The target is a general secretion pathway GspH domain-containing protein from Candidatus Bathyarchaeota, possibly just one domain of it. Its site is a helix lying beside an exposed strand edge, and the binder is an 87-residue minibinder.

Target sequence: MASEATTYFYTLLALGVIGLMITASFEAHAMDLRTASGKRELKGLLEAIASEGAELIALAEATDASSRVCLRLPGTLGNIRWWARLASDSTGAWVEGGLGDPWEGRPELRVELPWNVSVSGTYEGGVGTLSLSCSRQGSDIMLILGKWEAG

Starting binder: SDEARRRSGWSLAFEDPSPGRRLVYLELGGPYSAEDFERSIRYFEEALAAGKASPLMEAALELLLAQASEEERPRARSIYDRVRRAQ

Structure prediction before any mutation:
């Protein structure tokens, strides 16, 4: 039950880390195709956000801890802005994002979170430091993506 | 006092091996039951078995140690020490 979900979470986390490492390794060898490079970099950023979020969720589920972390990520990808957003439906939650303006763009990529949790918030690359907050109220877990607010 | 035991909260900052730096605020809510403790310990033991020790896990174990009863503390310390060694 809970240990099975925890085991699944750790497997997904490990795959995410491996995926980021593979993506980083291949960027050095890729031809200079800006769109493909930008999407590969975007996928790495979304995976990093998802990996951190999943760790916070697992911690909240196990220990009832509220947590808040900051990630220092690049503001642009090859001089192109990027954005990320947390979204969910009846089947689960995920991190989605795209290149360019979040207002005009549709999500180009998404990375699944292993839990069906309450999620919200958007982050624009380069606009402050990325913040993830996670809290638990009873059986309800909420993950919020946003900008780090000093104080 | 009972308020100090209940209200635990602090922030921790740690550096991820990636090029970024992460700041972590952790706060345990409310009283901790024996069932909450067992659930937490099981989570941490499974994570260690999977080779997943992390600075966030270490910080969470520091909070758990602060809240642990005298009966619970040796188990929590054992896991804490193992998490520190695994890093």

The target's helix presents acidic E52, E55 and E61 around a largely nonpolar patch of A58, L59, A62 and T63. A short loop leads into the strand, S66 to L71, with R72 just beyond and W148 nearby. The binder's third strand pairs with that edge, while its helices cover the patch. All structures and outcomes here are computed, with no measured affinities behind them. Mutations always refer to the binder.

We begin with R22Y, E27Y and L56N, and the predicted result is a large loss of binding relative to the starting design. Originally, binder R22 forms a salt bridge with target E52, E27 pairs its backbone with target S66, and binder L56 rests against target E55 and L59. The candidate has no reliable docked structure. Giving up both a charge pair and a hydrophobic contact could be costly, but the three mutations cannot be separated.

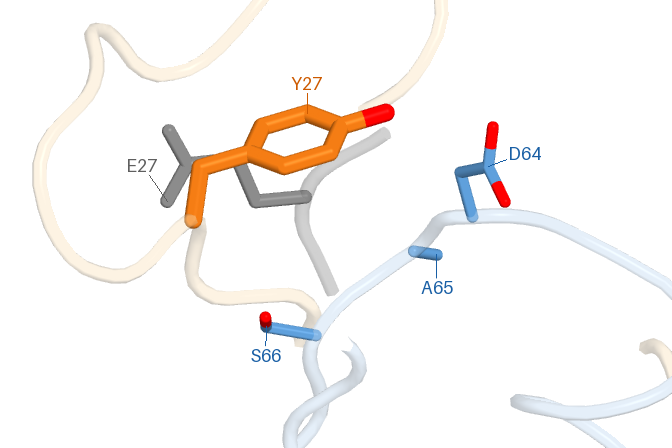
E27Y near target D64, A65 and S66, with the old side chain gray, the new one orange and target residues blue. Only one of the repeated predictions is pictured each time, with dashes for its possible hydrogen bonds; the text follows the consensus of the predictions, so the two can differ.

Under Y25E, interaction with the target is predicted to be strongly favoured. The tyrosine, in the pairing strand, makes a backbone hydrogen bond to target R68 and lies against R68 and W148. Glutamate keeps all of this and adds a salt bridge to R68, the likely source of the gain. Nearby, binder R21 leaves target R72 for salt bridges with E52 and E55, while binder R22 loses E52 and gains a backbone bond to C70. This becomes the best design so far.

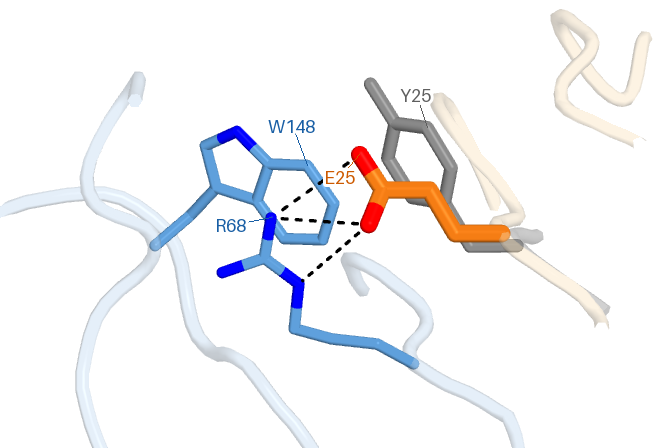
Y25E with target R68 and W148.

Adding R22Q, L23F and M57K should make binding tighter, according to the prediction. In the strand, Q22 exchanges the arginine's backbone bond to target C70 for a hydrogen bond to E52, and touches C70 and L71. F23 keeps the leucine's backbone bond to C70 and its contact with W148, now offering an aromatic ring. In the second helix, M57 has no lasting contact, whereas K57 pairs with target E55. Each is chemically sensible, though the credit belongs to the group, and all three are carried forward.

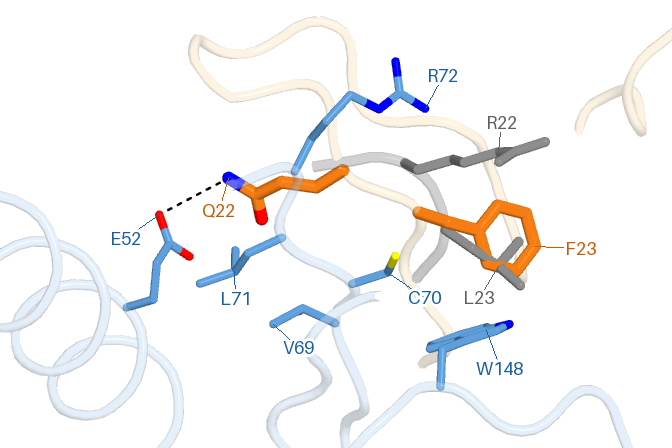
L23F and R22Q with target E52, C70, L71 and W148.

The combination R21Y, F23M and G29A weakens predicted binding. Binder R21, in the loop before the strand, lies against target R72 in the best design so far; tyrosine instead hydrogen-bonds to E52 and contacts L71. M23 retains the C70 backbone bond and W148 contact. G29 only grazes target D64, and A29 makes no persistent contact. Binder Y32 also loses its bond to the target T63 backbone. The new contacts apparently do not compensate, and the mutations are dropped.

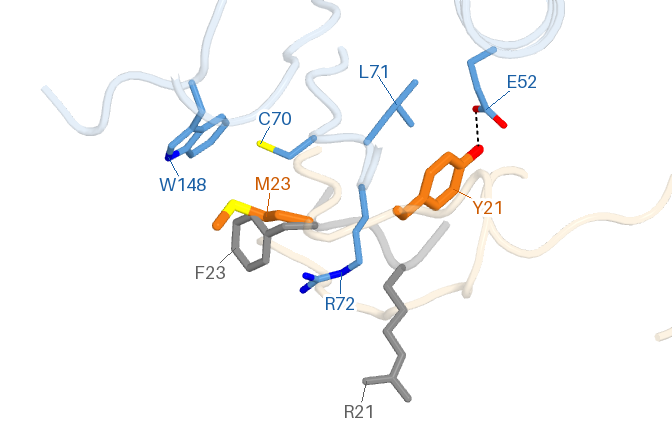
R21Y and F23M with target E52, C70, L71, R72 and W148.

The predicted affinity conferred by R21W trails that of the best design so far by a wide margin. Where arginine rests on target R72, tryptophan merely brushes C70, L71 and R72, and binder Q22 loses its packing against C70. A rigid, bulky ring seems to find no seat here, and it removes a positive charge near the target's acidic helix.

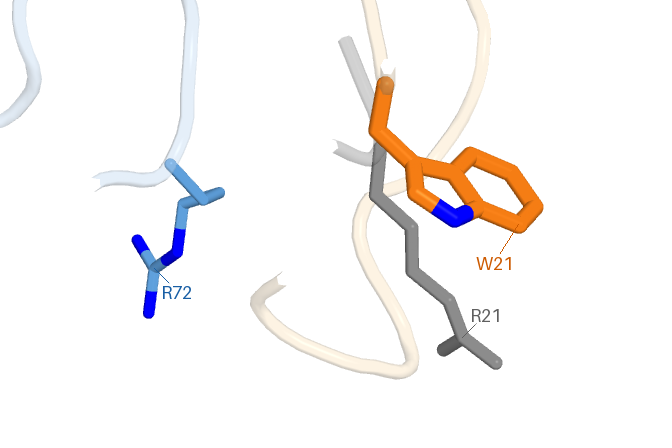
R21W beside target R72.

With R21Y alone, the computed result is a loss of binding, though a smaller one than with tryptophan. Tyrosine likewise trades the packing on target R72 for glancing contact with C70, L71 and R72. The binder shifts, and its E25 comes off target W148. This mutation is therefore unfavourable by itself, and may account for some of the loss in the earlier triple. R21 stays.

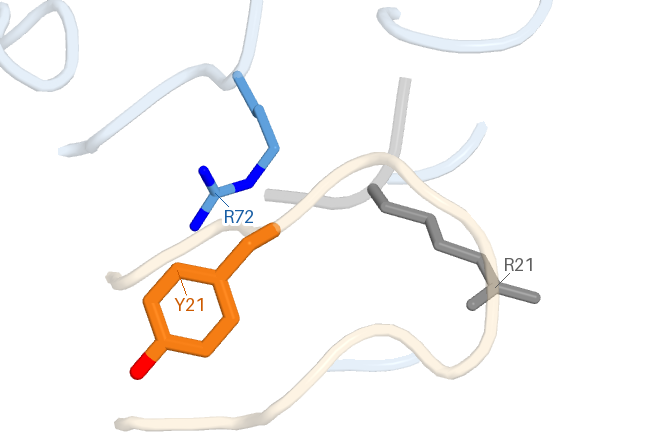
R21Y beside target R72, with the old binder laid onto the new pose.

Under E25P, E27R and A60I, interaction is expected to be strongly disfavoured. P25 loses the glutamate's backbone bond and salt bridge to target R68, along with its packing. R27 still pairs with target S66, and I60, like the alanine, touches target L59. The binder moves, and F23 leaves target W148. Proline is the natural suspect, since it has no backbone NH to donate and fits poorly within a paired strand, but it is not tested alone.

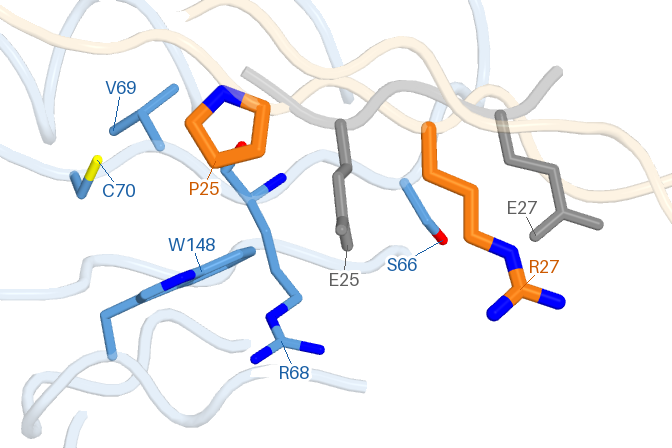
E25P and E27R with target S66, R68 and W148.

Adding R21K, Q22S and R39Y should tighten binding in the model. Position 21 moves from resting on target R72 to forming salt bridges with E52 and E55. S22 gives up the glutamine's bond to E52, but makes a backbone bond to C70 and fits against C70 and R72. In the first helix, R39 bonds to the target A62 backbone and pairs with D64, but sits near the like charge of R136; Y39 hydrogen-bonds to E61 and lies on A62. Binder E15 also gains a salt bridge to target R72. Better charge matching plausibly explains the joint gain, and this is now the best design so far.

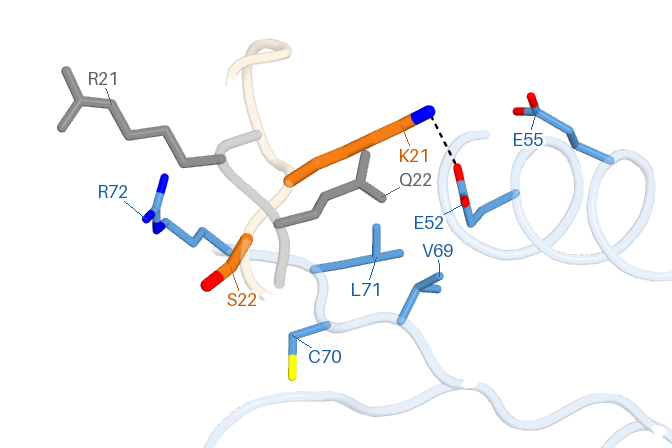
R21K and Q22S with target E52, E55, C70 and R72.

D2P has essentially no effect on predicted binding. Neither aspartate nor proline makes a sustained target contact from this loop at the binder's N-terminus, so there is little to gain or lose. D2 is retained.

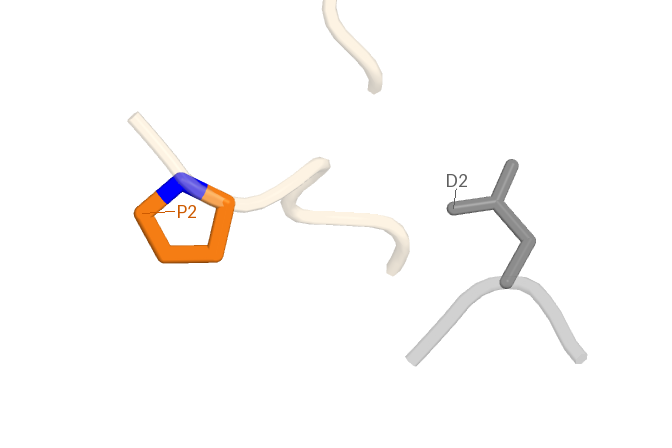
D2P, with the old binder laid onto the new pose and no target residue close enough to draw.

The computed affinity with S22Q, D36V and I41R falls far below that of the best design so far. No dependable pose emerges to compare with S22's contacts to target C70 and R72. Binder D36 and I41, in the first helix, have no regular target contacts, and glutamine at 22 was acceptable earlier, so the contacts do not explain this result. A disturbed binder helix is one possibility.

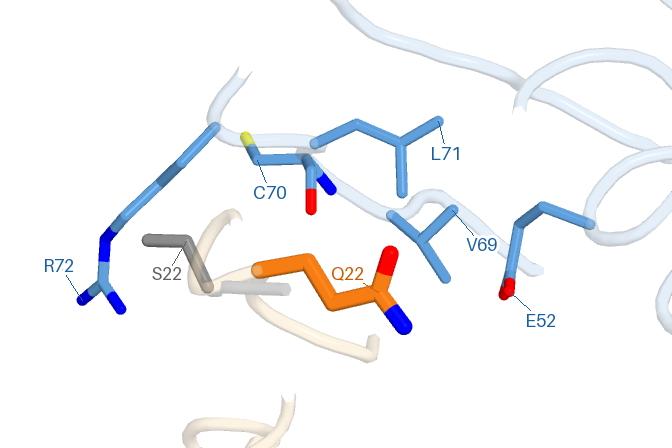
S22Q near target E52, C70 and R72, with the variant laid onto the earlier design's pose.

For E25P, L28Q and Y32T, the predicted result is a large loss of binding. E25's interactions with target R68 and W148 disappear, as do L28's packing on A65 and Y32's bond to the T63 backbone. None of the replacements holds a contact. The binder repositions, with its W10 and L12 now pairing with target S66, while its G20 and K21 release R72 and E52. Proline again accompanies a displaced interface, although the two loop mutations may contribute.

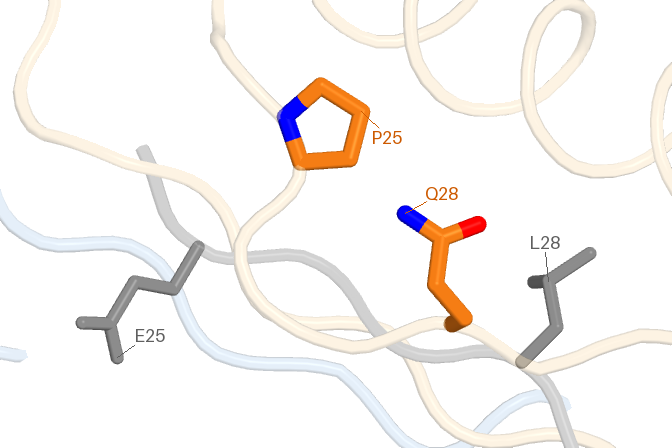
E25P and L28Q, with the old binder laid onto the new pose and no target residue close enough to draw.

Under E25R, the modelled interaction is strongly disfavoured. Glutamate pairs with target R68 through both backbone and side chain; arginine still touches W148, but its backbone bonds to C70 instead. Binder S22 correspondingly moves along to target R72, and the E15 salt bridge to R72 is lost. The strand appears to have slipped by two residues, plausibly because two arginines repel. Among the single mutations at this position, the predicted preference thus favours acidic over neutral, and acidic over basic.

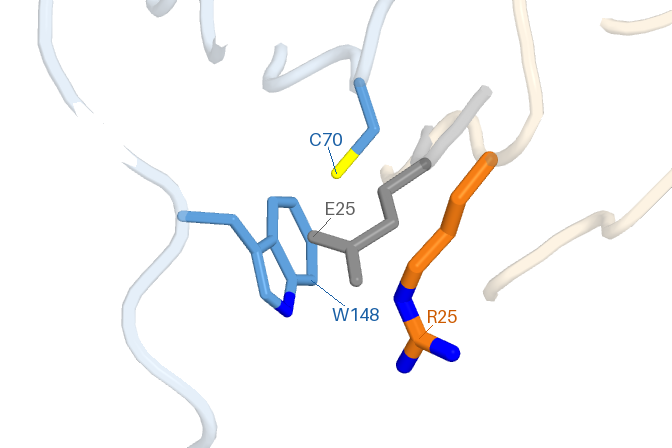
E25R with target C70 and W148, the old binder laid onto the new pose.

Introducing G20W, E27M and F44K should make binding much weaker, by the calculation. Beforehand, binder G20 and E27 make backbone bonds to target R72 and S66 at opposite ends of the pairing, and F44 covers target L59 and T63. Afterwards the model cannot place the binder convincingly. Tryptophan may crowd the loop, and lysine is a poor match for a nonpolar patch, but neither is isolated.

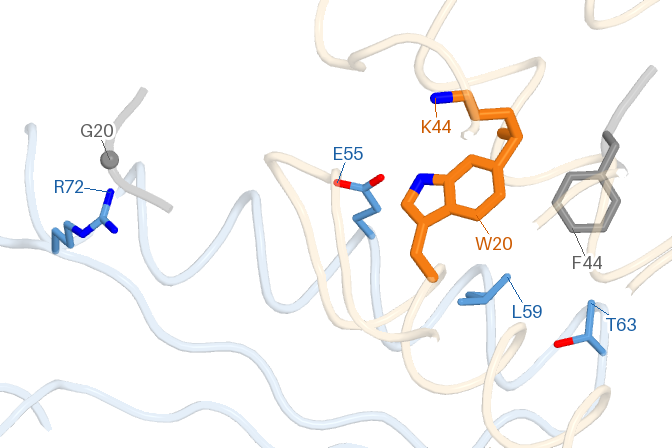
G20W and F44K near target E55, L59, T63 and R72, with the variant laid onto the earlier design's pose.

Together, E15P, S22T and L28I greatly weaken predicted binding. P15, in the binder's second strand, loses the salt bridge to target R72. T22 touches target V69 in place of serine's contacts with C70 and R72, while I28 keeps leucine's contact with A65. Binder K21 also loses its salt bridge to target E55. The damage seems concentrated at the R72 end of the interface.

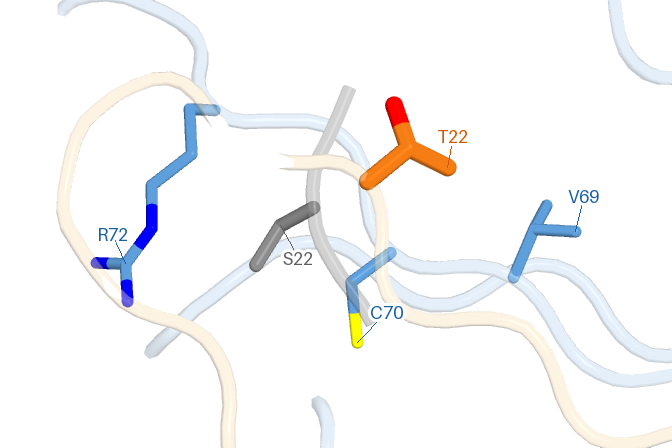
S22T with target V69, C70 and R72.

The affinity expected from F23P, L28D and Y39E is far below that of the best design so far. The old residues all serve the interface: F23 at target C70 and W148, L28 at A65, and Y39 at E61 and A62. The candidate yields no trustworthy complex. Proline could interrupt strand pairing, and the new acids could be repelled by target E61 and D64.

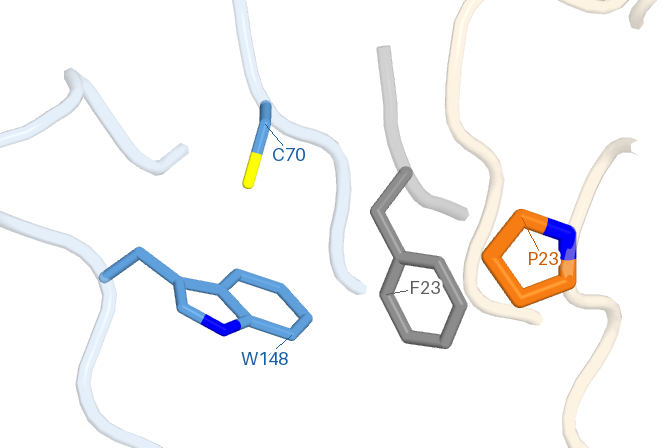
F23P near target C70 and W148, with the variant laid onto the earlier design's pose.

With K21M, F23V and G29F, the prediction is a large loss of binding. M21 contacts target V69 and L71 but cannot replace lysine's salt bridges to E52 and E55. V23 only skims R68 and V69, leaving binder V24 to take over at target C70 and W148. F29, like glycine, hardly reaches target D64. Binder E25 also loses its R68 salt bridge, suggesting that the strand has been rearranged.

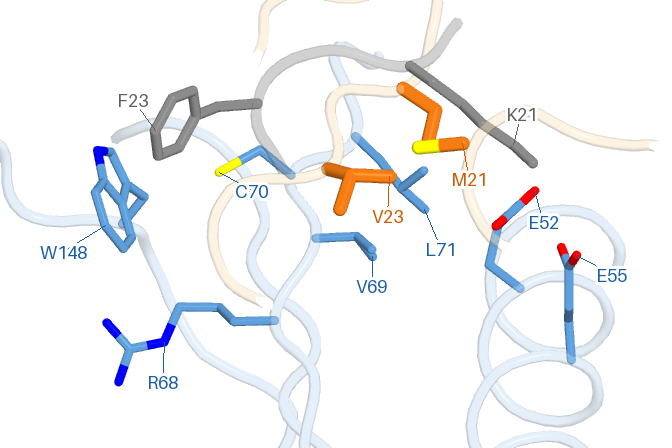
K21M and F23V with target E52, E55, V69, C70, L71 and W148.

The overall best is the candidate that introduced R21K, Q22S and R39Y. Relative to the start it carries R21K, R22S, L23F, Y25E, R39Y and M57K, and it is predicted to bind far better, with a confidently modelled interface.

Final binder: SDEARRRSGWSLAFEDPSPGKSFVELELGGPYSAEDFEYSIRYFEEALAAGKASPLKEAALELLLAQASEEERPRARSIYDRVRRAQ

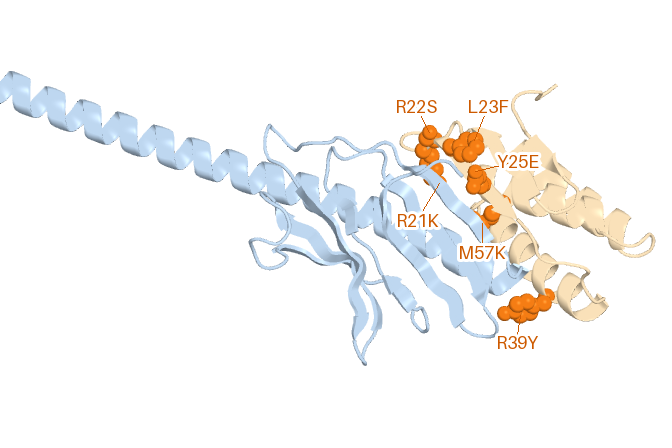
The final complex, with the target pale blue, the binder pale orange and side chains that differ from the start as orange spheres.

For this target, the predictions favour an unbroken binder strand, with backbone bonds from positions 20, 22, 23, 25 and 27 to target R72, C70, R68 and S66. The clearest side-chain preference is glutamate at 25, opposite target R68. With evidence mostly from combined mutations, they also favour lysines at 21 and 57 facing target E52 and E55, glutamate at 15 facing R72, a small serine at 22, phenylalanine at 23 against W148, and tyrosine at 39 by E61 and A62. Binder Y43, F44, L56 and A60 supply the nonpolar cover around target L59, and appear worth preserving, as do L28 and Y32 near target A65 and T63. The predictions argue against arginine at 25 and bulky aromatics at 21 and, less directly, against proline in the binder's strands or polar replacements for its hydrophobic contacts.